Researcher: What is the starting design, and how does it sit on its target?

Modeller: It is a nanobody against Fumarase D from Enterobacterales.

Target: MDYENNEEEAAMLANAIGIAVVRLIANGVTISRDNLSDELERTRRELGNVIGKAVNRDAAQLVRRGK

Starting nanobody: QVQLQESGGGLVQAGGSLRLSCAASGTIDSDYVMGWYRQAPGKERELVAGIIPDDDTFYADSVKGRFTISRDNAKNTVYLQMNSLKPEDTAVYYCAVSRFFLDLLGGSNPYWGQGTQVTVSS

A model of the two together, with the target as the first chain:
Amino acid sequence: MDYENNEEEAAMLANAIGIAVVRLIANGVTISRDNLSDELERTRRELGNVIGKAVNRDAAQLVRRGK
Amino acid sequence: QVQLQESGGGLVQAGGSLRLSCAASGTIDSDYVMGWYRQAPGKERELVAGIIPDDDTFYADSVKGRFTISRDNAKNTVYLQMNSLKPEDTAVYYCAVSRFFLDLLGGSNPYWGQGTQVTVSS
């Protein structure tokens, strides 16, 4: 099956970013580009599945490229 | 903008080994994710192995323990060492690169090589 789902990918990325923001807030950490990208990379390294790793890696890259 | 050149395919007996290479050129840097797909006749392309910039590696279950992916960032080259080859590994093997890992996993929007045939005889 051909798979083209930019909306689904965007939703996965948004979810990962949202979860990372919630974790920063819960731990009393300032919400910043650097802290958010670091949290996403930490999540990537801790996950054991390929999809989760891909989502968090790509999300961290997007956050770093933002201004 | 990115050109990919695979090499290393061929005919090999079951139990044998091959090493595939894919040299990338053009507008590419060390942040690109690189990987290998294969497509057997009548089947869909499937991800075989992937490698990301900090050298995390990923493998299809069918090749774990037999195949090893590696990269040389200075040469923008990715390698696939294939050991203990089986007739089921017979396929055209494609190199793929993308800035996003999700593109590699979903098969959408990576840069693709032309493919190299691997044939494993029994």

Every structure and outcome here is a model's prediction, plausible but untested by experiment. Numbering is sequential along each chain, not by an antibody scheme.

The site is helical. In the binder's CDR3, F100, F101, L102 and L105 cover a patch including the target's L13, V50, I51, A54, V55 and L62, while the loop's backbone hydrogen-bonds to target R57 and D58. In CDR2, D54 and D56 form salt bridges with target R44, and D56 also reaches K53.

Researcher: What does S108R do in the binder's CDR3?

Modeller: It is predicted to bind better. Serine only grazes the target's E9, whereas the long, positive arginine forms a salt bridge with it, which likely explains the gain. R108 is carried forward.

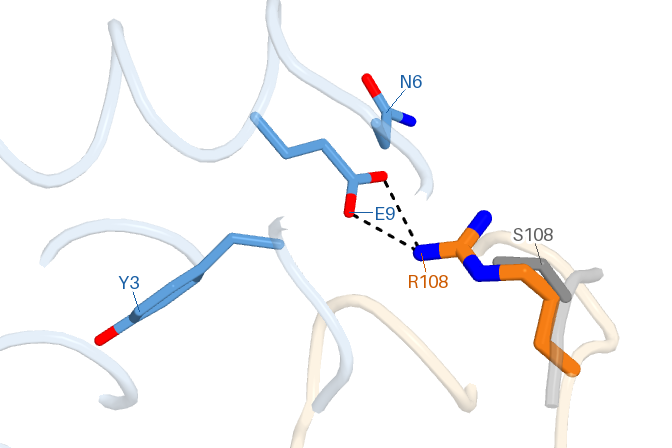
S108R near target Y3, N6 and E9, with the old side chain gray, the new one orange and target residues blue. These views use one predicted model apiece and draw its polar contacts as dashes; the text goes by what most predictions agree on, which may be fewer bonds.

Researcher: What about F101V with R108S?

Modeller: Computed binding goes down, so neither is kept. Serine gives up the bridge to target E9. The smaller valine retains target A54 and the backbone bond to D58 but loses V50 and K53. Binder D56 also loses its bridge to K53, so several losses could contribute.

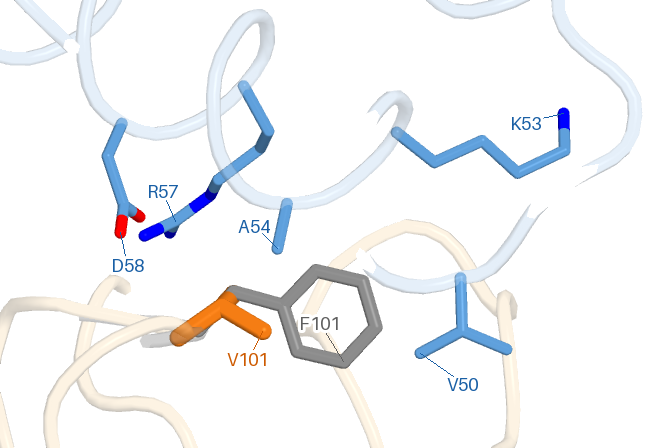
F101V with target V50, K53, A54, R57 and D58.

Researcher: And F101V with P53D?

Modeller: The modelled interaction gets stronger. In CDR2, proline hardly meets target R57, while aspartate bridges to R44. V101 now rests against target A54 and R57, still bonding to D58. The added charge pair plausibly helps, though neither change is isolated. Both join R108 in the best design so far.

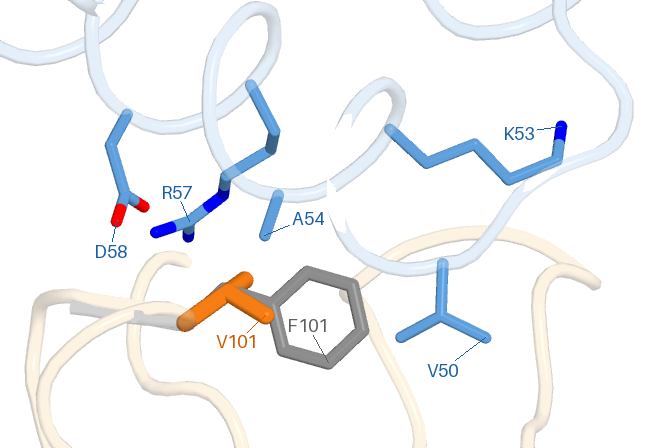
F101V beside target A54, R57 and D58.

Researcher: How does R99L fare in CDR3?

Modeller: Predicted affinity is about the same, and R99 stays. Leucine removes a positive charge near the target's R65 while still lying against it. The bond to target R57 survives because it comes from the backbone. Any charge repulsion here seems to cost little.

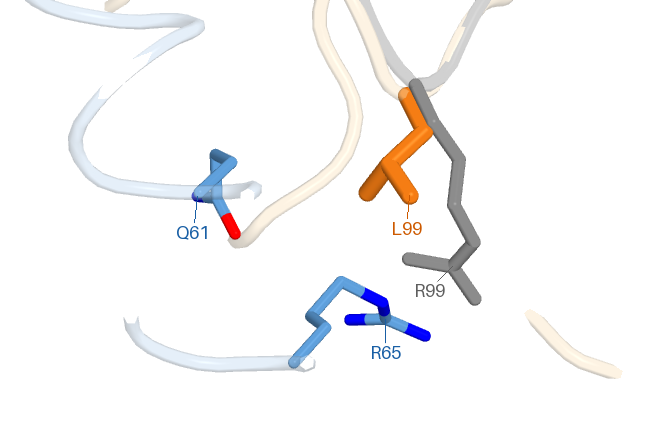
R99L near target Q61 and R65.

Researcher: Suppose R99L comes with D56L?

Modeller: The predicted effect is negative, and the pair is dropped. L99 behaves as before. L56 still touches target K53 but cannot form salt bridges with it or R44, and binder I52 loses contact with R44. Since R99L alone is neutral, those CDR2 losses are the likelier cause in this setting.

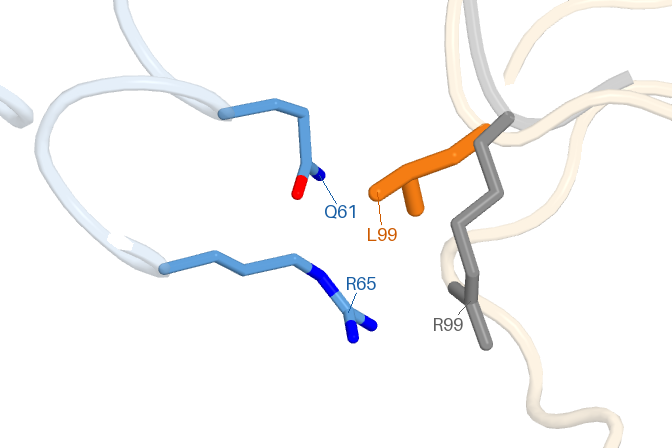
R99L with target Q61 and R65.

Researcher: What happens with F100N and L102N?

Modeller: Computed binding drops sharply, and the candidate has no reliable placement. F100 had covered target D58 and L62, and L102 had nestled among E9, L13, A54 and V55. Small, polar asparagines probably cannot replace that hydrophobic packing, though their effects cannot be separated. Neither is kept.

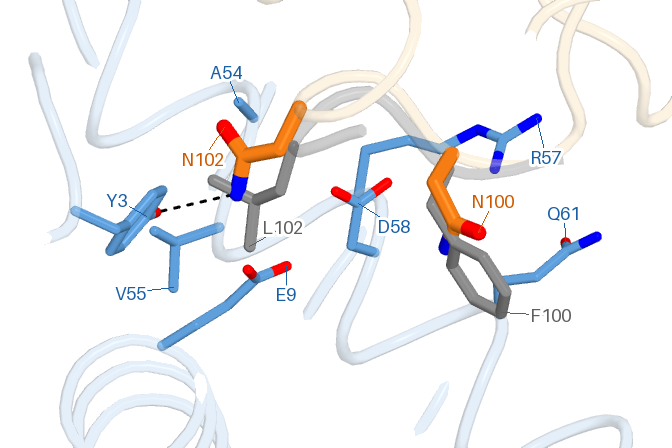
F100N and L102N among target E9, A54, V55, R57 and D58.

Researcher: What does I52L do in CDR2?

Modeller: This candidate is predicted to bind worse and is set aside. Isoleucine sits against target R44, which leucine only brushes. Binder D56 loses its bridge to R44, although D53 gains one to R57. Moving the side chain's branch seems to unsettle the current arrangement around R44.

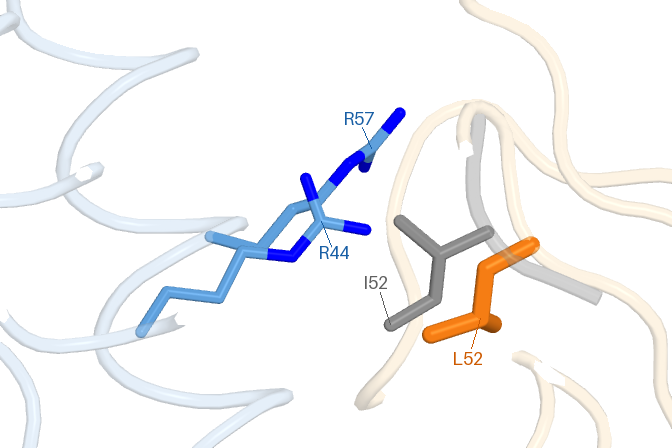
I52L near target R44 and R57.

Researcher: And Y32F in CDR1?

Modeller: Predicted affinity holds roughly steady, so Y32 stays. Either ring makes only glancing contact with target R57, suggesting that the hydroxyl contributes little. Binder D103 is no longer close to the like-charged target E9, without evident benefit.

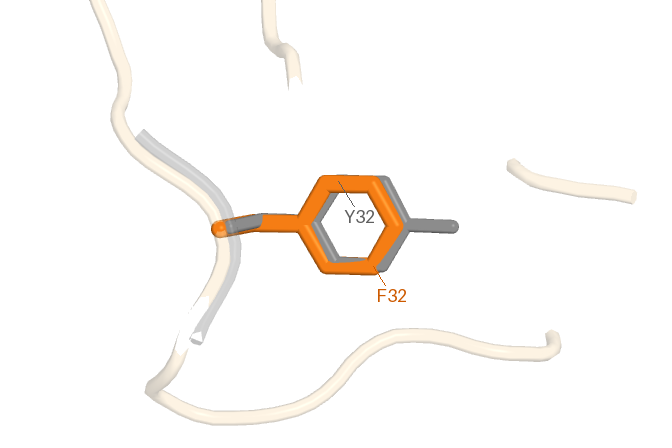
Y32F, with no target residue close enough to draw.

Researcher: How about V33Y with V101I?

Modeller: The modelled interaction gets far weaker, leaving no trustworthy pose, and both are discarded. V33 in CDR1 had skimmed target R57, and V101 had fitted against A54 and R57. Crowding by tyrosine is conceivable, especially as position 101 has already held a larger phenylalanine, but neither change is isolated.

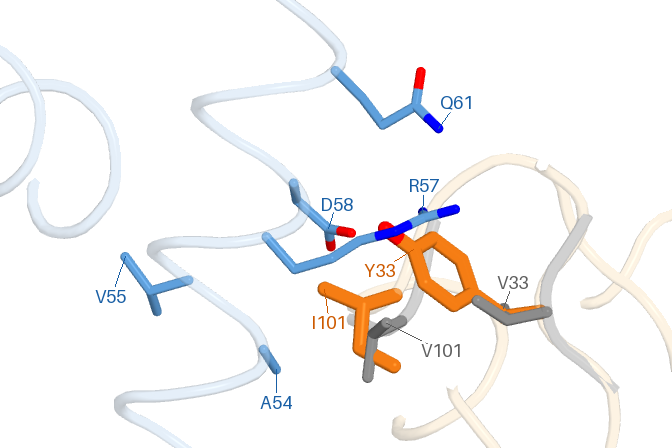
V33Y and V101I laid onto the earlier design's pose, near target A54, R57 and D58.

Researcher: What comes of R99K with D103Y?

Modeller: Predicted affinity falls, so neither stays. Lysine keeps the backbone bond to target R57 and the like charge near R65, but loses the packing there. Tyrosine removes the like charge near target E9 while scarcely contacting it. Binder D29 gains a bridge to R65, so the contacts do not clearly explain the decline.

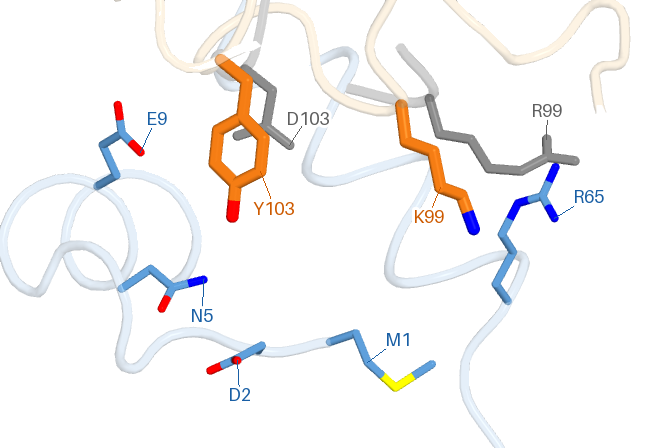
R99K and D103Y with target N5, E9 and R65.

Researcher: What about L105Y in CDR3?

Modeller: The predicted effect is negative, and L105 stays. Leucine leans on target V50, while tyrosine touches both V50 and I51. The added contact does not explain the loss, though a bulky ring with a polar tip may suit this hydrophobic patch less well.

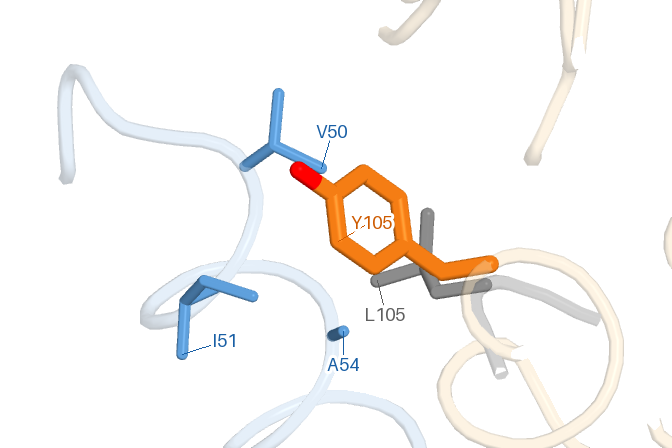
L105Y beside target V50, I51 and A54.

Researcher: And D54P with R99P?

Modeller: Computed binding is essentially unchanged, and neither is adopted. P54 gives up salt bridges to target R44 and R45. P99 loses contact with target R65 but retains the backbone bond to R57. Either those lost contacts matter little or the changes offset each other.

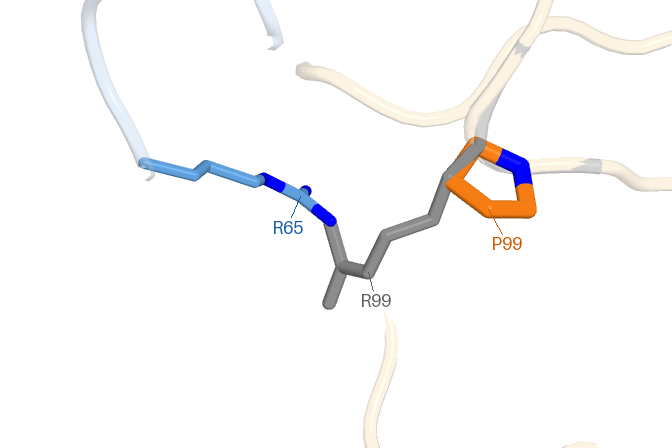
R99P near target R65.

Researcher: How does R108L do?

Modeller: It is predicted to bind worse. Leucine touches target E4 but cannot form the salt bridge to E9. Together with the serine comparison, this suggests that the acidic surface favors a positive side chain. R108 remains.

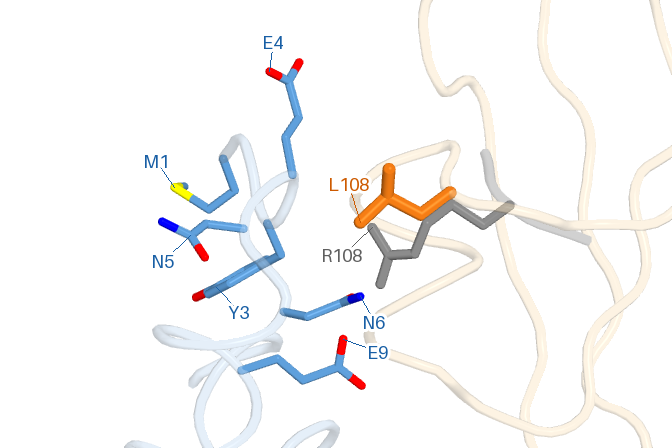
R108L among target Y3, E4, N6 and E9.

Researcher: What does D54E do?

Modeller: The modelled interaction stays about level, so D54 remains. Glutamate has the same charge but is longer, and it makes no lasting target contact. Losing the bridges to target R44 and R45 again costs little, perhaps because binder D53 and D56 also offer negative charge nearby.

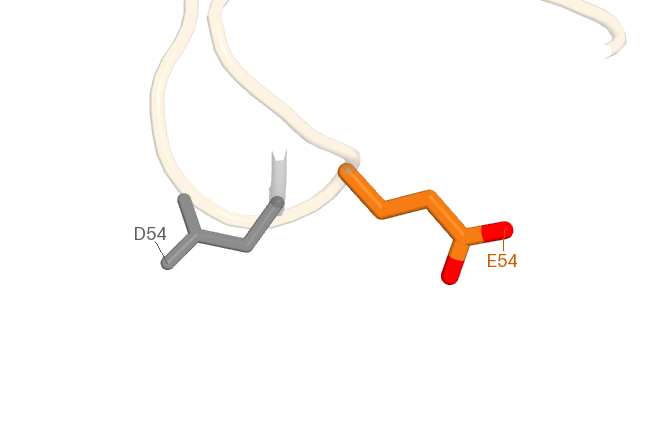
D54E, with the old binder laid onto the new pose and no target residue close enough to draw.

Researcher: And D54N with L105N?

Modeller: Predicted affinity falls steeply, with no dependable pose, and both are rejected. D54 had bridged to target R44 and R45, and L105 had rested on V50. Because position 54 tolerates other replacements, putting polar asparagine against the hydrophobic patch is the likelier problem, though that remains an inference.

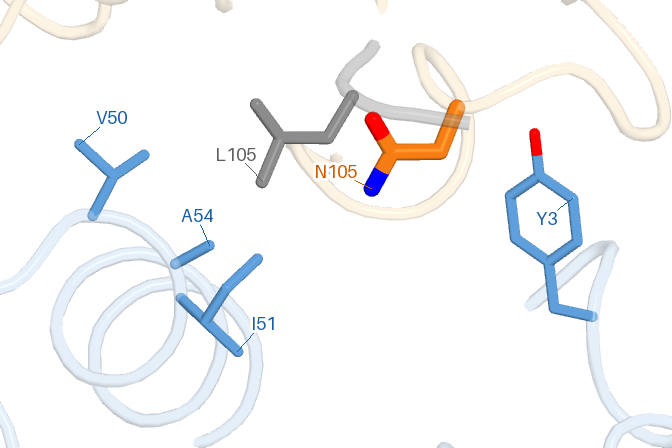
L105N near target V50, I51 and A54.

Researcher: What happens with D56L and R99P?

Modeller: The predicted effect is strongly negative, and the binder cannot be placed with confidence. Leucine removes the charge that paired with target R44 and K53, while proline constrains the backbone where R99 had bonded to R57. Proline was tolerated alongside D54P, so the combination may matter. Neither is kept.

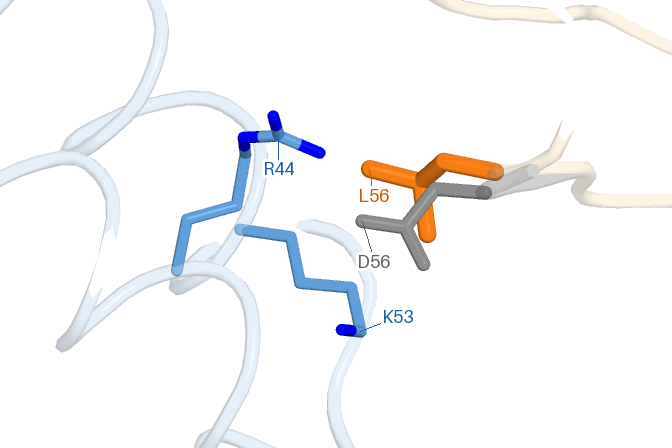
D56L laid onto the earlier design's pose, near target R44 and K53.

Researcher: What about D56L with G106S?

Modeller: Computed binding goes up, and both enter the best design so far. L56 trades salt bridges for packing along target K53 and R57, whose long side chains have greasy stems. Binder D55 now bridges to R44 and touches R45, and D29 bridges to R65, although I52 leaves R44. These new contacts may compensate for the lost charge. Neither glycine nor serine at 106 contacts the target consistently, so any influence from that CDR3 position is probably indirect.

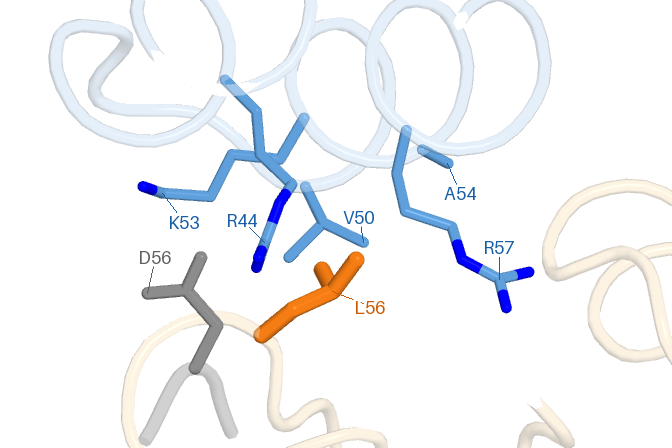
D56L among target R44, V50, K53, A54 and R57.

Researcher: And I52L with R99L on that design?

Modeller: Predicted affinity rises, and both are carried forward. I52 only grazes target R57 here, whereas leucine settles against it. L99 keeps its backbone bond to R57 and its contact with R65 without the like charge, though binder D29 loses its bridge to R65. Neither change helped alone earlier, so their value seems to depend on each other or on the rearranged CDR2.

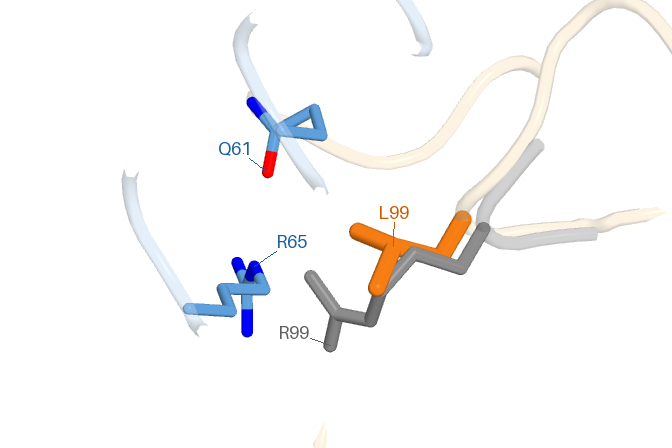
R99L beside target Q61 and R65.

Researcher: How do L99G and F100M fare?

Modeller: The modelled interaction gets much weaker, and neither is kept. Glycine retains the backbone bond to target R57 but loses R65. Methionine touches target D58 but misses L62, which phenylalanine covered. Binder L52 also loses R57, and D55 loses R45 and K53. Less packing and a more flexible loop may together disturb the wider interface.

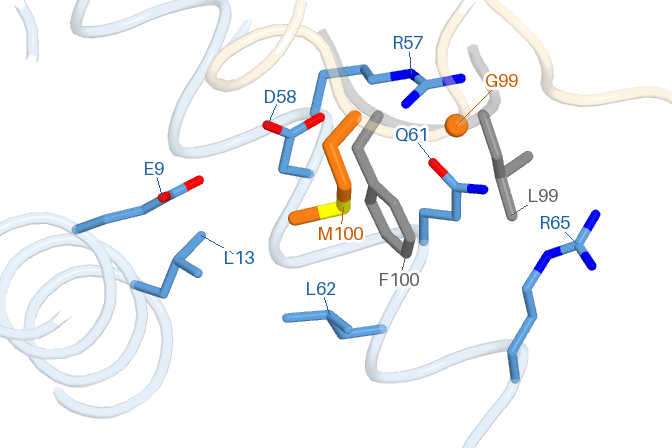
L99G and F100M with target R57, D58, Q61, L62 and R65.

Researcher: Which design is best overall?

Modeller: The one carrying I52L, P53D, D56L, R99L, F101V, G106S and S108R. It is predicted to bind far better than the start, with a confidently modelled interface.

Final nanobody: QVQLQESGGGLVQAGGSLRLSCAASGTIDSDYVMGWYRQAPGKERELVAGILDDDLTFYADSVKGRFTISRDNAKNTVYLQMNSLKPEDTAVYYCAVSLFVLDLLSGRNPYWGQGTQVTVSS

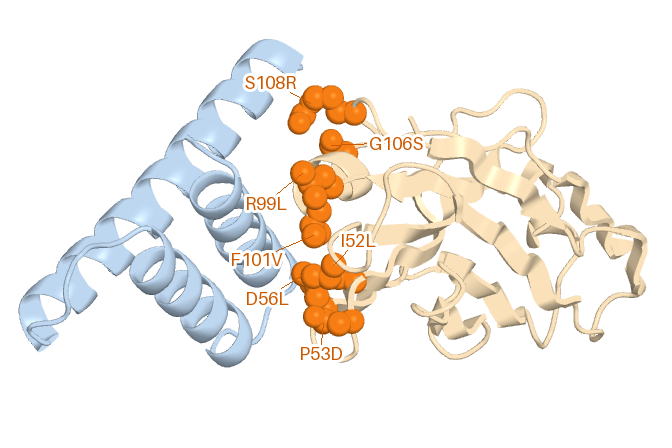
The final complex, with the target pale blue, the binder pale orange and side chains that differ from the start as orange spheres.

Researcher: What does this target want from a binder?

Modeller: The predictions favor a hydrophobic CDR3: F100 against target L62, V101 and L102 around A54 and V55, and L105 on V50, with backbone hydrogen bonds to R57 and D58. Complementary charges flank it. Binder R108 pairs with target E9 and hydrogen-bonds to N6, while D53 and D55 meet target R44, D55 also reaches K53, and D31 pairs with R65.

Leucines at binder positions 52, 56 and 99 suit the stems of the target's basic residues, but are favored only in particular combinations. Positions 32 and 54 appear more forgiving.

The predictions argue against removing the charge at 108 or putting tyrosine at 105. On evidence from paired changes, they also disfavor asparagines in the hydrophobic patch, added bulk at 33 and 101 together, and trimming 99 and 100 together.